# Reading a Binding Site on YdeE, One Swap at a Time

One aspartate stands out on this target's surface. It sits in a helix beside a leucine, and its negative charge is an obvious handhold for a binder with a positive charge to offer. Around it lie greasy patches, a polar loop and more acids.

The target is YdeE, a predicted transcriptional regulator from Bacteroidota; the chain shown may be only one domain of it. The binder is a small helical protein. Every structure and every binding outcome below was computed, none measured.

Target sequence: METFTLLGPVIRTTNQNGQAAHDIPALWQRFFAENLAAAIPGRVDNAIYCLYTDYETDHTGPYTTLLGCRVEAGTQAPAGMETRTVPAGQYHEIVAKGNLDSGIIYDAWVTIWQSDLPRAFTADFEVYGERAADPADAEVSIFVAVR

Starting design: DDELLEELFEIFGLDEEEQEEFRKKFESIRKYAKEILKDNKPKDDPRFLQRFGRFLLSLWILFQSVAEEKEVPEDDQKKVTDIMIKLLDEIVNQ

Predicted complex (target, then binder):
Amino acid sequence: METFTLLGPVIRTTNQNGQAAHDIPALWQRFFAENLAAAIPGRVDNAIYCLYTDYETDHTGPYTTLLGCRVEAGTQAPAGMETRTVPAGQYHEIVAKGNLDSGIIYDAWVTIWQSDLPRAFTADFEVYGERAADPADAEVSIFVAVR
Amino acid sequence: DDELLEELFEIFGLDEEEQEEFRKKFESIRKYAKEILKDNKPKDDPRFLQRFGRFLLSLWILFQSVAEEKEVPEDDQKKVTDIMIKLLDEIVNQ
């Protein structure tokens, strides 16, 4: 996979004590309620990306979540937003399919956590494109960086 | 509501069949939002936030996927987003 740039608001969170289970949904709600996607300059597509990166250790420690869009390289982030470069490398794709309310994204992550994947913990991301439009029958690609 | 959708359809250039398909998808999303809002959970409840975020995502994807498919000019994409926000306000404030 070639390198690309994501731009959007970020938060710092952890899976411990249910913190991410509140913080990440709150980021999603703020992102759309404040129409932040429309404020992202230089978008190259209309998909929404949820990036997990800046891992202190692994999935058990602190990490950054960026919710945003893919943008042209060199795009300047407005106030309150940041850029992250998703590095070139090998990524394992898991496709979550079904009703978003049934926890298909979480179930996909449980599968990843229980797997033998040699995770790099550099950048992992979810792609919400056209196939995710119907919440009752969605298809979301999850890309996990591997060594 | 109908006036906002008719303005949107004009911007998208949808024919009758495409308009009907869009209305069905939009109504499905609207019903989902009404179910979430009827549940009467606190606004900081994680399940409410997650479900409401999914509703907002679905609305965004519906509007933006059609705008991309129809190659809506960048100047007109702001009008699409403005209409989407007005429709969102109507759904939430019913």
């Amino acid at each position: 996979m070639e390198t690309f740039t994501l731009l959007g608001p970020v938060i710092r969170t952890t899976n411990q004590n249910g913190q991410a289970a509140h913080d990440i949904p709150a980021l999603w709600q703020r992102f759309f309620a404040e129409n932040l996607a429309a404020a992202i300059p230089g978008r190259v597509d209309n998909a929404i990306y949820c990036l997990y990166t800046d891992y202190e250790t692994d999935h058990t420690g602190p990490y950054t979540t960026l919710l945003g869009c893919r943008v042209e390289a060199g795009t300047q982030a407005p106030a309150g937003m940041e850029t992250r470069t998703v590095p070139a490398g090998q990524y394992h794709e898991i496709v979550a399919k079904g009703n978003l309310d049934s926890g298909i994204i979480y179930d996909a992550w449980v599968t990843i956590w229980q797997s033998d994947l040699p995770r790099a913990f550099t950048a992992d991301f979810e792609v919400y494109g056209e196939r995710a439009a119907d919440p009752a029958d969605a298809e979301v690609s999850i890309f996990v960086a591997v060594r | 509501d109908d006036e906002l959708l008719e303005e949107l359809f004009e911007i998208f250039g949808l024919d009758e069949e495409e308009q009907e398909e869009f209305r069905k998808k939009f109504e499905s999303i609207r019903k989902y939002a009404k179910e979430i809002l009827k549940d009467n959970k606190p606004k900081d409840d994680p399940r409410f936030l997650q479900r409401f975020g999914r509703f907002l995502l679905s609305l965004w994807i519906l509007f933006q996927s059609v705008a991309e498919e129809k190659e809506v000019p960048e100047d007109d994409q702001k009008k699409v987003t403005d209409i989407m926000i007005k429709l969102l306000d109507e759904i939430v404030n019913q």

The aspartate is the target's Asp101. In the starting model, the binder's Tyr32 hydrogen-bonded to it and Arg51 formed a salt bridge with it. Most other contacts came from the binder's helix 3. Its Leu57 and Trp60 lay against the target's Phe32 and Ile48, Ile61 met the stretch from Tyr128 to Ala133, and Arg54 rested on Leu100. Each step below was tried on the working design, meaning the best one so far.

## Step 1: Asp44, Leu62 and Ile85

In comparison to the working design, the binder carrying aspartate 44 to asparagine, leucine 62 to proline and isoleucine 85 to leucine showed a large predicted loss of affinity for the target. Asp44, in a loop, had made a hydrogen bond to the target's His22 through its backbone. Leu62, in helix 3, only grazed Ala133, and Ile85, in helix 4, rested on Asn35. With the swaps, the model could no longer place the binder with confidence. Proline tends to break helices, which may be the reason, though the three swaps were not separated. The working design stayed as it was.

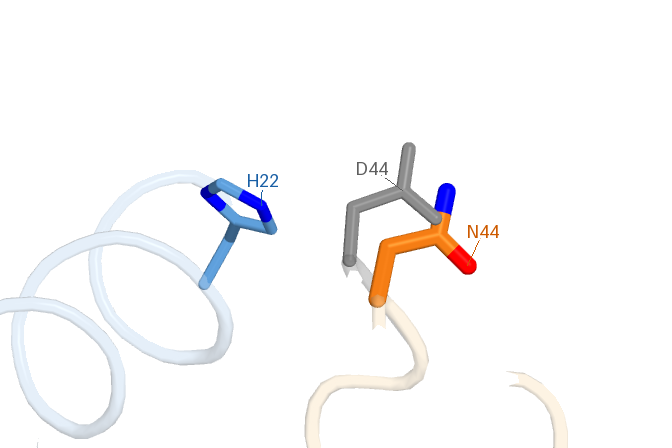
Close-up of aspartate 44 to asparagine, with the old side chain in gray, the new one in orange and the target's His22 in blue. Throughout, dashed lines are the polar contacts of just the one model drawn; the discussion ignores those that don't recur across predictions.

## Step 2: Asp75

Should the binder carry aspartate 75 to serine, the model expected its affinity for the target to hold about steady. This helix 4 residue had no lasting contact with the target, either as aspartate or as serine. A position that touches nothing probably has little to gain or lose from a modest polar swap. The working design was kept.

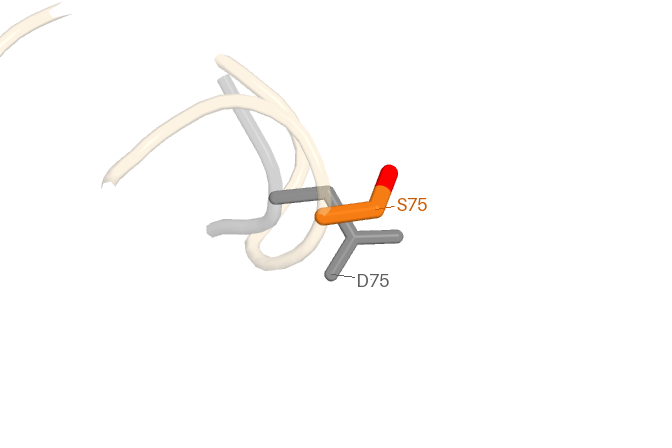
Close-up of aspartate 75 to serine, with no target residue near enough to be drawn.

## Step 3: Ser58

Change: serine 58 to glycine. Predicted effect on the binder's hold on the target: neither clearly tighter nor looser. Ser58, in helix 3, had rested against the target's Pro135. Glycine, with no side chain to offer, gave that up and just brushed Ala133. The serine's contact was probably a minor one, so losing it cost little. The swap was not carried forward.

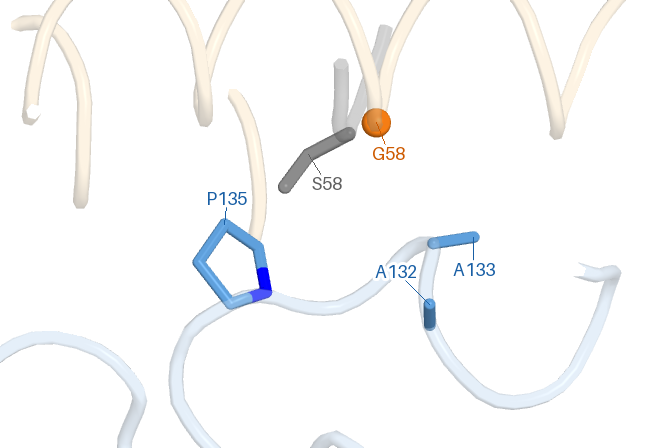
Close-up of serine 58 to glycine, near the target's Ala132, Ala133 and Pro135.

## Step 4: Leu56, to glutamate

Per the model, leucine 56 to glutamate probably left recognition of the target about intact. Leu56 lies in helix 3 against the target's Phe32, and the glutamate lay against that same ring. Its carbon chain can perhaps still cover part of the phenylalanine while the charged end stays in water. The working design kept its leucine.

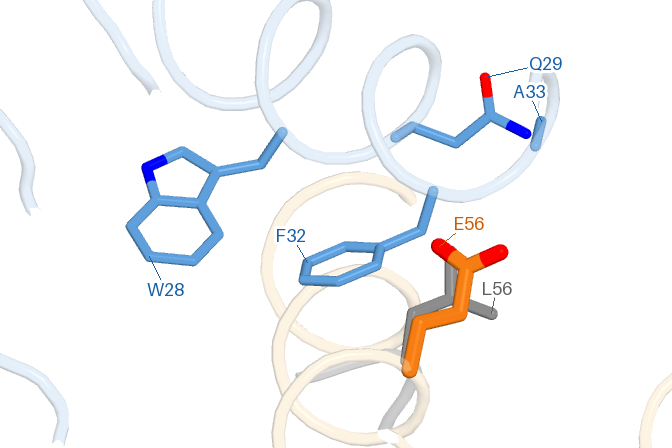
Close-up of leucine 56 to glutamate, near the target's Trp28, Gln29, Phe32 and Ala33.

## Step 5: Ser58, to phenylalanine

Serine 58 to phenylalanine vs. the working design: much weaker, by prediction. The small serine had sat against the target's Pro135. With phenylalanine there, the model no longer found a placement it could trust. The likeliest reason is size: a bulky ring where the two proteins meet closely may push them apart. The serine stayed.

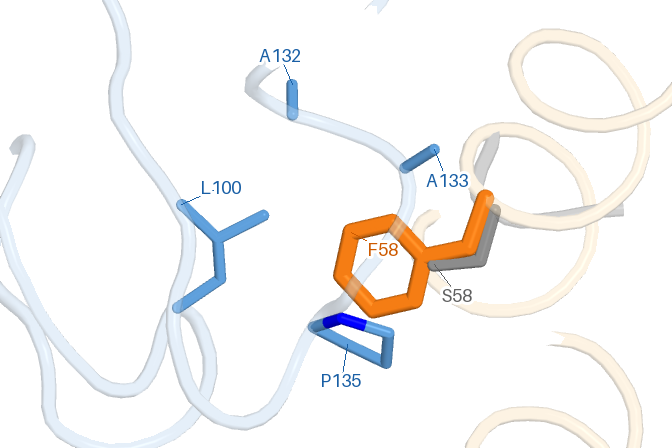
Close-up of serine 58 to phenylalanine, near the target's Leu100, Ala132, Ala133 and Pro135.

## Step 6: Arg51, Ile61 and Glu68

Relative to the working design, arginine 51 to methionine, isoleucine 61 to leucine and glutamate 68 to asparagine together weakened the predicted association with the target. All three lie in helix 3. Arg51 had held the target's Asp101 by a salt bridge, while methionine only grazed it. Leu61 kept Gly129, Ala132 and Ala133 but let go of Tyr128 and Glu130. Asn68 gained a hydrogen bond to the target's Asn46, as the binder's Gln64 lost its own contact there. The lost salt bridge is a plausible cause, since methionine has no charge, but the swaps came as a set. None was kept.

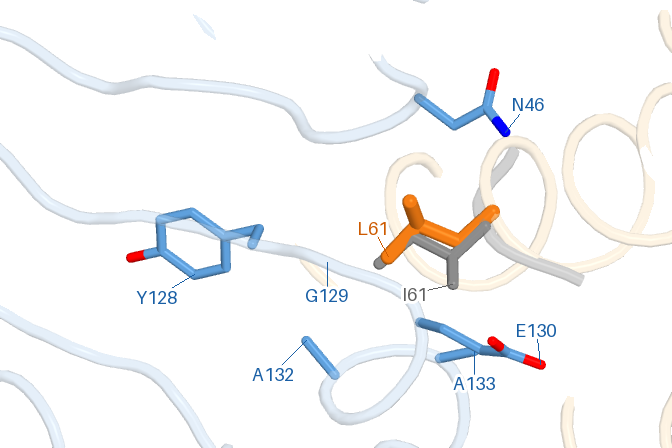
Close-up of isoleucine 61 to leucine, near the target's Asn46 and residues Tyr128 to Ala133.

## Step 7: Leu56, to glutamine

In comparison to the working design, the binder carrying leucine 56 to glutamine showed a predicted gain in affinity for the target. Like the leucine, the glutamine lay against the target's Phe32. Elsewhere, the binder's Trp60 picked up a contact with the target's Ala38. These contacts don't really explain why glutamine was favored when glutamate had made little difference. Glutamine 56 was carried forward into the working design.

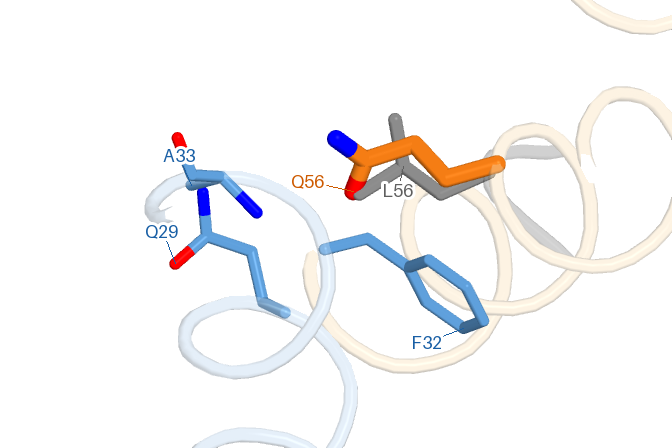
Close-up of leucine 56 to glutamine, near the target's Gln29, Phe32 and Ala33.

## Step 8: Arg54 and Ser65

Should the binder carry arginine 54 to methionine and serine 65 to alanine, its affinity for the target was predicted to fall. Arg54, in helix 3, had hydrogen-bonded to the backbone of the target's Leu100 and lain against its side. Methionine kept the greasy contact and added Trp28, but it cannot make that hydrogen bond. Ala65 still touched Glu130, as the serine had. The binder's Trp60 also lost Ala38 and its hydrogen bond to the backbone of Asn46. Losing arginine's polar group may matter most, though the pair was not split. Both original residues stayed.

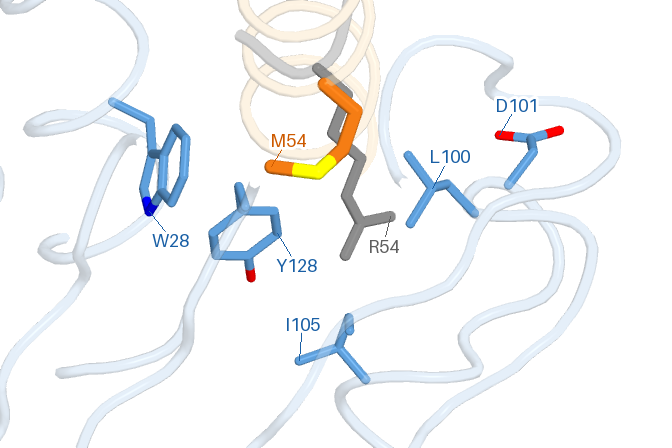
Close-up of arginine 54 to methionine, near the target's Trp28, Leu100, Asp101, Ile105 and Tyr128.

## Step 9: Ser28 and Ile61

Change: serine 28 to arginine, with isoleucine 61 to leucine. Predicted effect on the binder's hold on the target: tighter. Ser28, in helix 2, had barely reached the target's Asp134, whereas arginine formed a salt bridge with it. Leu61 held Gly129, Ala132 and Ala133, trading away a contact with Glu130. Pairing opposite charges at position 28 probably helped, but the share owed to each swap is unknown. Both were carried forward.

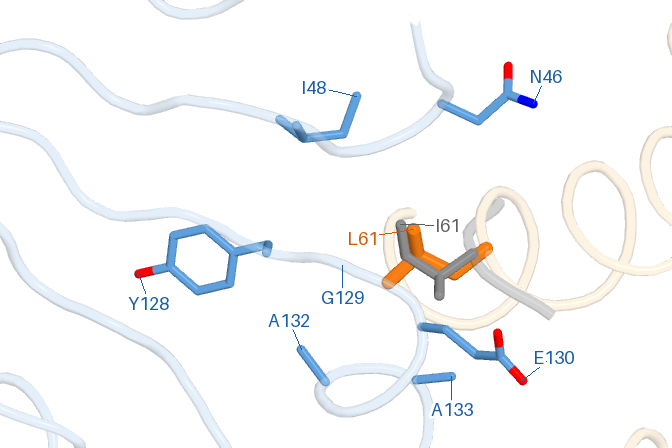
Close-up of isoleucine 61 to leucine, near the target's Asn46, Ile48 and residues Tyr128 to Ala133.

## Step 10: Gln64

Per the model, glutamine 64 to histidine probably enhanced recognition of the target. This helix 3 residue touched the target's Asn46 both before and after. The difference showed up next door, where the binder's Trp60 and Glu68 now also lay against Asn46, and Glu68 hydrogen-bonded to its backbone. Histidine, polar and aromatic at once, may suit this loop better, although the contacts don't show how it drew its neighbors in. Histidine 64 joined the working design.

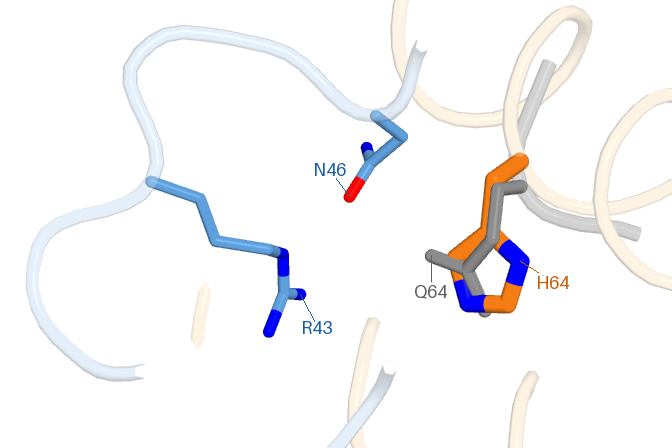
Close-up of glutamine 64 to histidine, near the target's Arg43 and Asn46.

## Step 11: Leu57, Ser65 and Ile85

Leucine 57 to tyrosine, serine 65 to asparagine and isoleucine 85 to leucine vs. the working design: much weaker, by prediction. Leu57 had been buried among the target's Trp28, Phe32, Ile48 and Tyr128, Ser65 had touched Glu130, and Ile85 had touched Asn35. Afterward, no placement of the binder was trustworthy. Tyrosine is larger than leucine and carries a hydroxyl, so it may fit that greasy pocket poorly, but the swaps were not tested apart. All three were dropped.

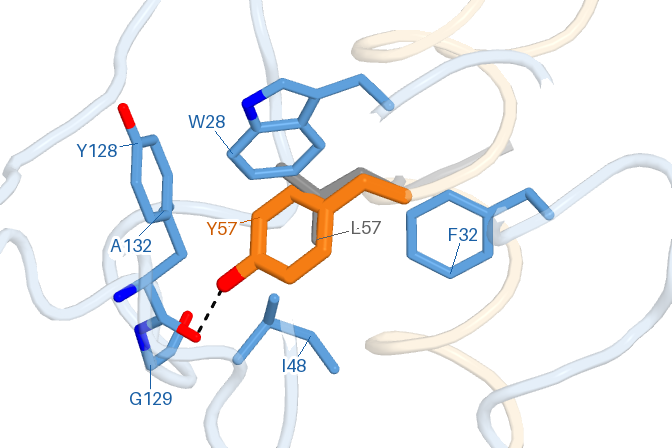
Close-up of leucine 57 to tyrosine, near the target's Trp28, Phe32, Ile48, Tyr128, Gly129 and Ala132.

## Step 12: Trp60, Leu62 and Ile85

Relative to the working design, tryptophan 60 to tyrosine, leucine 62 to phenylalanine and isoleucine 85 to histidine weakened the predicted association with the target. Tyr60 held on to Phe32, Ala37, Asn46 and Ile48 and gained a hydrogen bond to Arg43, but it lost Ala38. Phe62 still only grazed Ala133, and His85 left Asn35 for a faint touch on Ala33. The binder's Glu68 also let go of Asn46. Tyrosine's smaller ring may cover less of the surface, though blame can't be assigned within the set. The working design was unchanged.

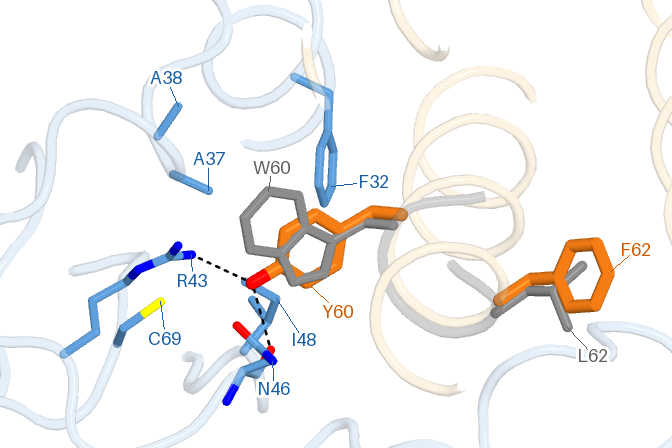
Close-up of tryptophan 60 to tyrosine and leucine 62 to phenylalanine, near the target's Phe32, Ala37, Ala38, Arg43, Asn46, Ile48 and Cys69.

## Step 13: Glu68

In comparison to the working design, the binder carrying glutamate 68 to asparagine showed a predicted loss of affinity for the target. Glu68, in helix 3, had hydrogen-bonded to the target's Asn46, at both side chain and backbone, and rested on Asp45. Asparagine kept no steady contact at all. It is the shorter side chain, so it probably reaches this loop less reliably, even though it did touch Asn46 in step 6. The glutamate stayed.

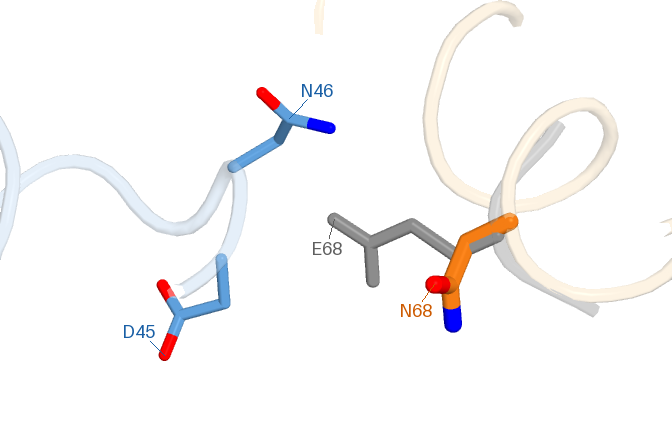
Close-up of glutamate 68 to asparagine, near the target's Asp45 and Asn46.

## Step 14: Arg54, to glutamate

Should the binder carry arginine 54 to glutamate, its affinity for the target was predicted to fall sharply. By now Arg54 made a salt bridge with the target's Asp101 as well as a hydrogen bond to the backbone of Leu100. Glutamate still touched Leu100 but set a second negative charge close to Asp101. The binder's Arg47 formed a new salt bridge with that aspartate, and Ser58 regained Pro135, yet neither made up the difference. Repulsion between like charges is the probable reason. The arginine was retained.

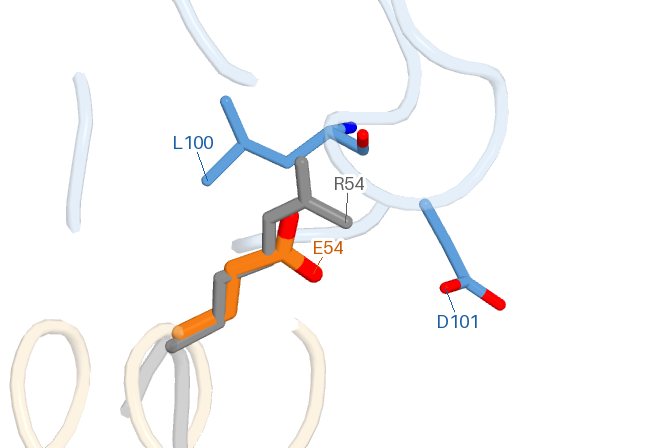
Close-up of arginine 54 to glutamate, near the target's Leu100 and Asp101.

## Step 15: Trp60, to histidine

Change: tryptophan 60 to histidine. Predicted effect on the binder's hold on the target: much looser. Trp60 had spanned the target's Phe32, Ala37, Ala38, Arg43, Asn46 and Ile48, with a hydrogen bond to the backbone of Asn46. Histidine kept only Phe32 and Ile48, and the binder's Glu68 lost Asn46 too. A smaller, more polar ring probably cannot cover so broad and greasy a surface. The tryptophan stayed.

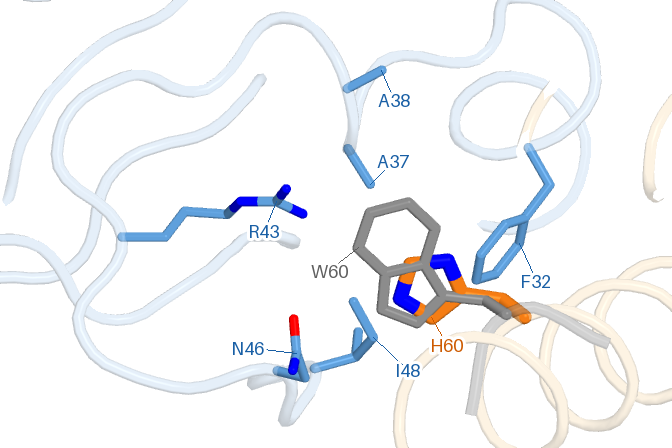
Close-up of tryptophan 60 to histidine, near the target's Phe32, Ala37, Ala38, Arg43, Asn46 and Ile48.

## Step 16: Asp1, Gln56 and Ser58

Per the model, aspartate 1 to methionine, glutamine 56 to glutamate and serine 58 to glycine together probably enhanced recognition of the target. Residue 1 touched nothing before or after, and Glu56 lay against Phe32 as glutamine had. Gly58 gave up the serine's hydrogen bond to the backbone of Ala133. Around it, the binder's Arg28 pressed on Asp134, Ile29 on Ala133 and Arg54 on Pro135, while Leu49 and Gln50 lost contacts at Pro25 and Ala26. The smaller glycine may let the chains sit closer there, but no single swap can claim the gain. All three were carried forward.

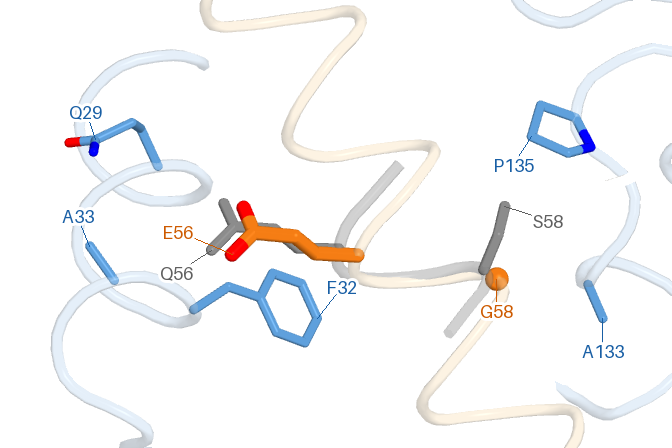
Close-up of glutamine 56 to glutamate and serine 58 to glycine, near the target's Gln29, Phe32, Ala33, Ala133 and Pro135.

## The design that came out ahead

The version from step 16 was the overall best, predicted to bind far better than the starting design, with a confidently modelled interface. Whether it binds in reality is unknown.

Final design: MDELLEELFEIFGLDEEEQEEFRKKFERIRKYAKEILKDNKPKDDPRFLQRFGRFELGLWLLFHSVAEEKEVPEDDQKKVTDIMIKLLDEIVNQ

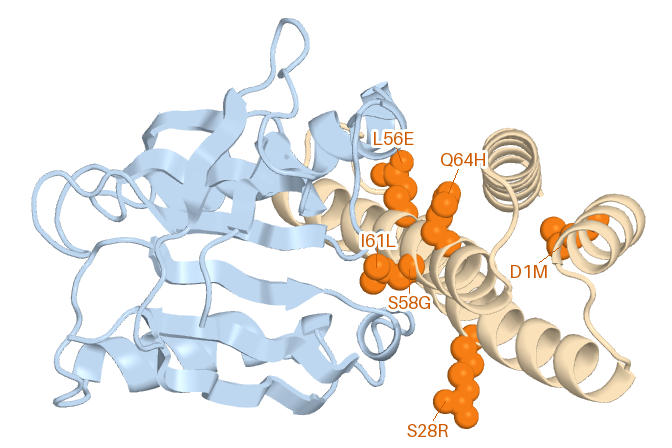
The whole final complex, with the target in pale blue, the binder in pale orange and the side chains that differ from the start as orange spheres.

## What this target wants from a binder

The predictions favor positive charge facing the target's Asp101. Arginine at binder position 54 has the clearest support: glutamate there was much worse, and methionine was worse in a paired test. Arg51 also pairs with Asp101, but it was only tested alongside other swaps. Arginine at position 28, facing Asp134, looks useful on the same logic, with the same caution.

The greasy surface around the target's Phe32, Ala37 and Ile48 favors a broad aromatic side chain, and tryptophan 60 fills that role. Histidine was much worse alone, and tyrosine was worse in company. Leucine suits the pocket at position 57, though tyrosine was never tried there by itself. Position 61 wants a mid-sized greasy residue; leucine appeared in both a better and a worse combination, so its edge over isoleucine is unsettled.

At the target's Asn46 loop, the predictions favor histidine at 64 and glutamate at 68, despite Asp45 nearby. Position 56 accepts polar residues against Phe32. Position 58 should stay small: glycine was tolerated, while phenylalanine was predicted to be very costly.

The things to avoid, then, are negative charge beside Asp101, bulk at position 58 and a shrunken ring at position 60. Proline within helix 3 is also a poor bet, though that rests on general chemistry and one mixed trial.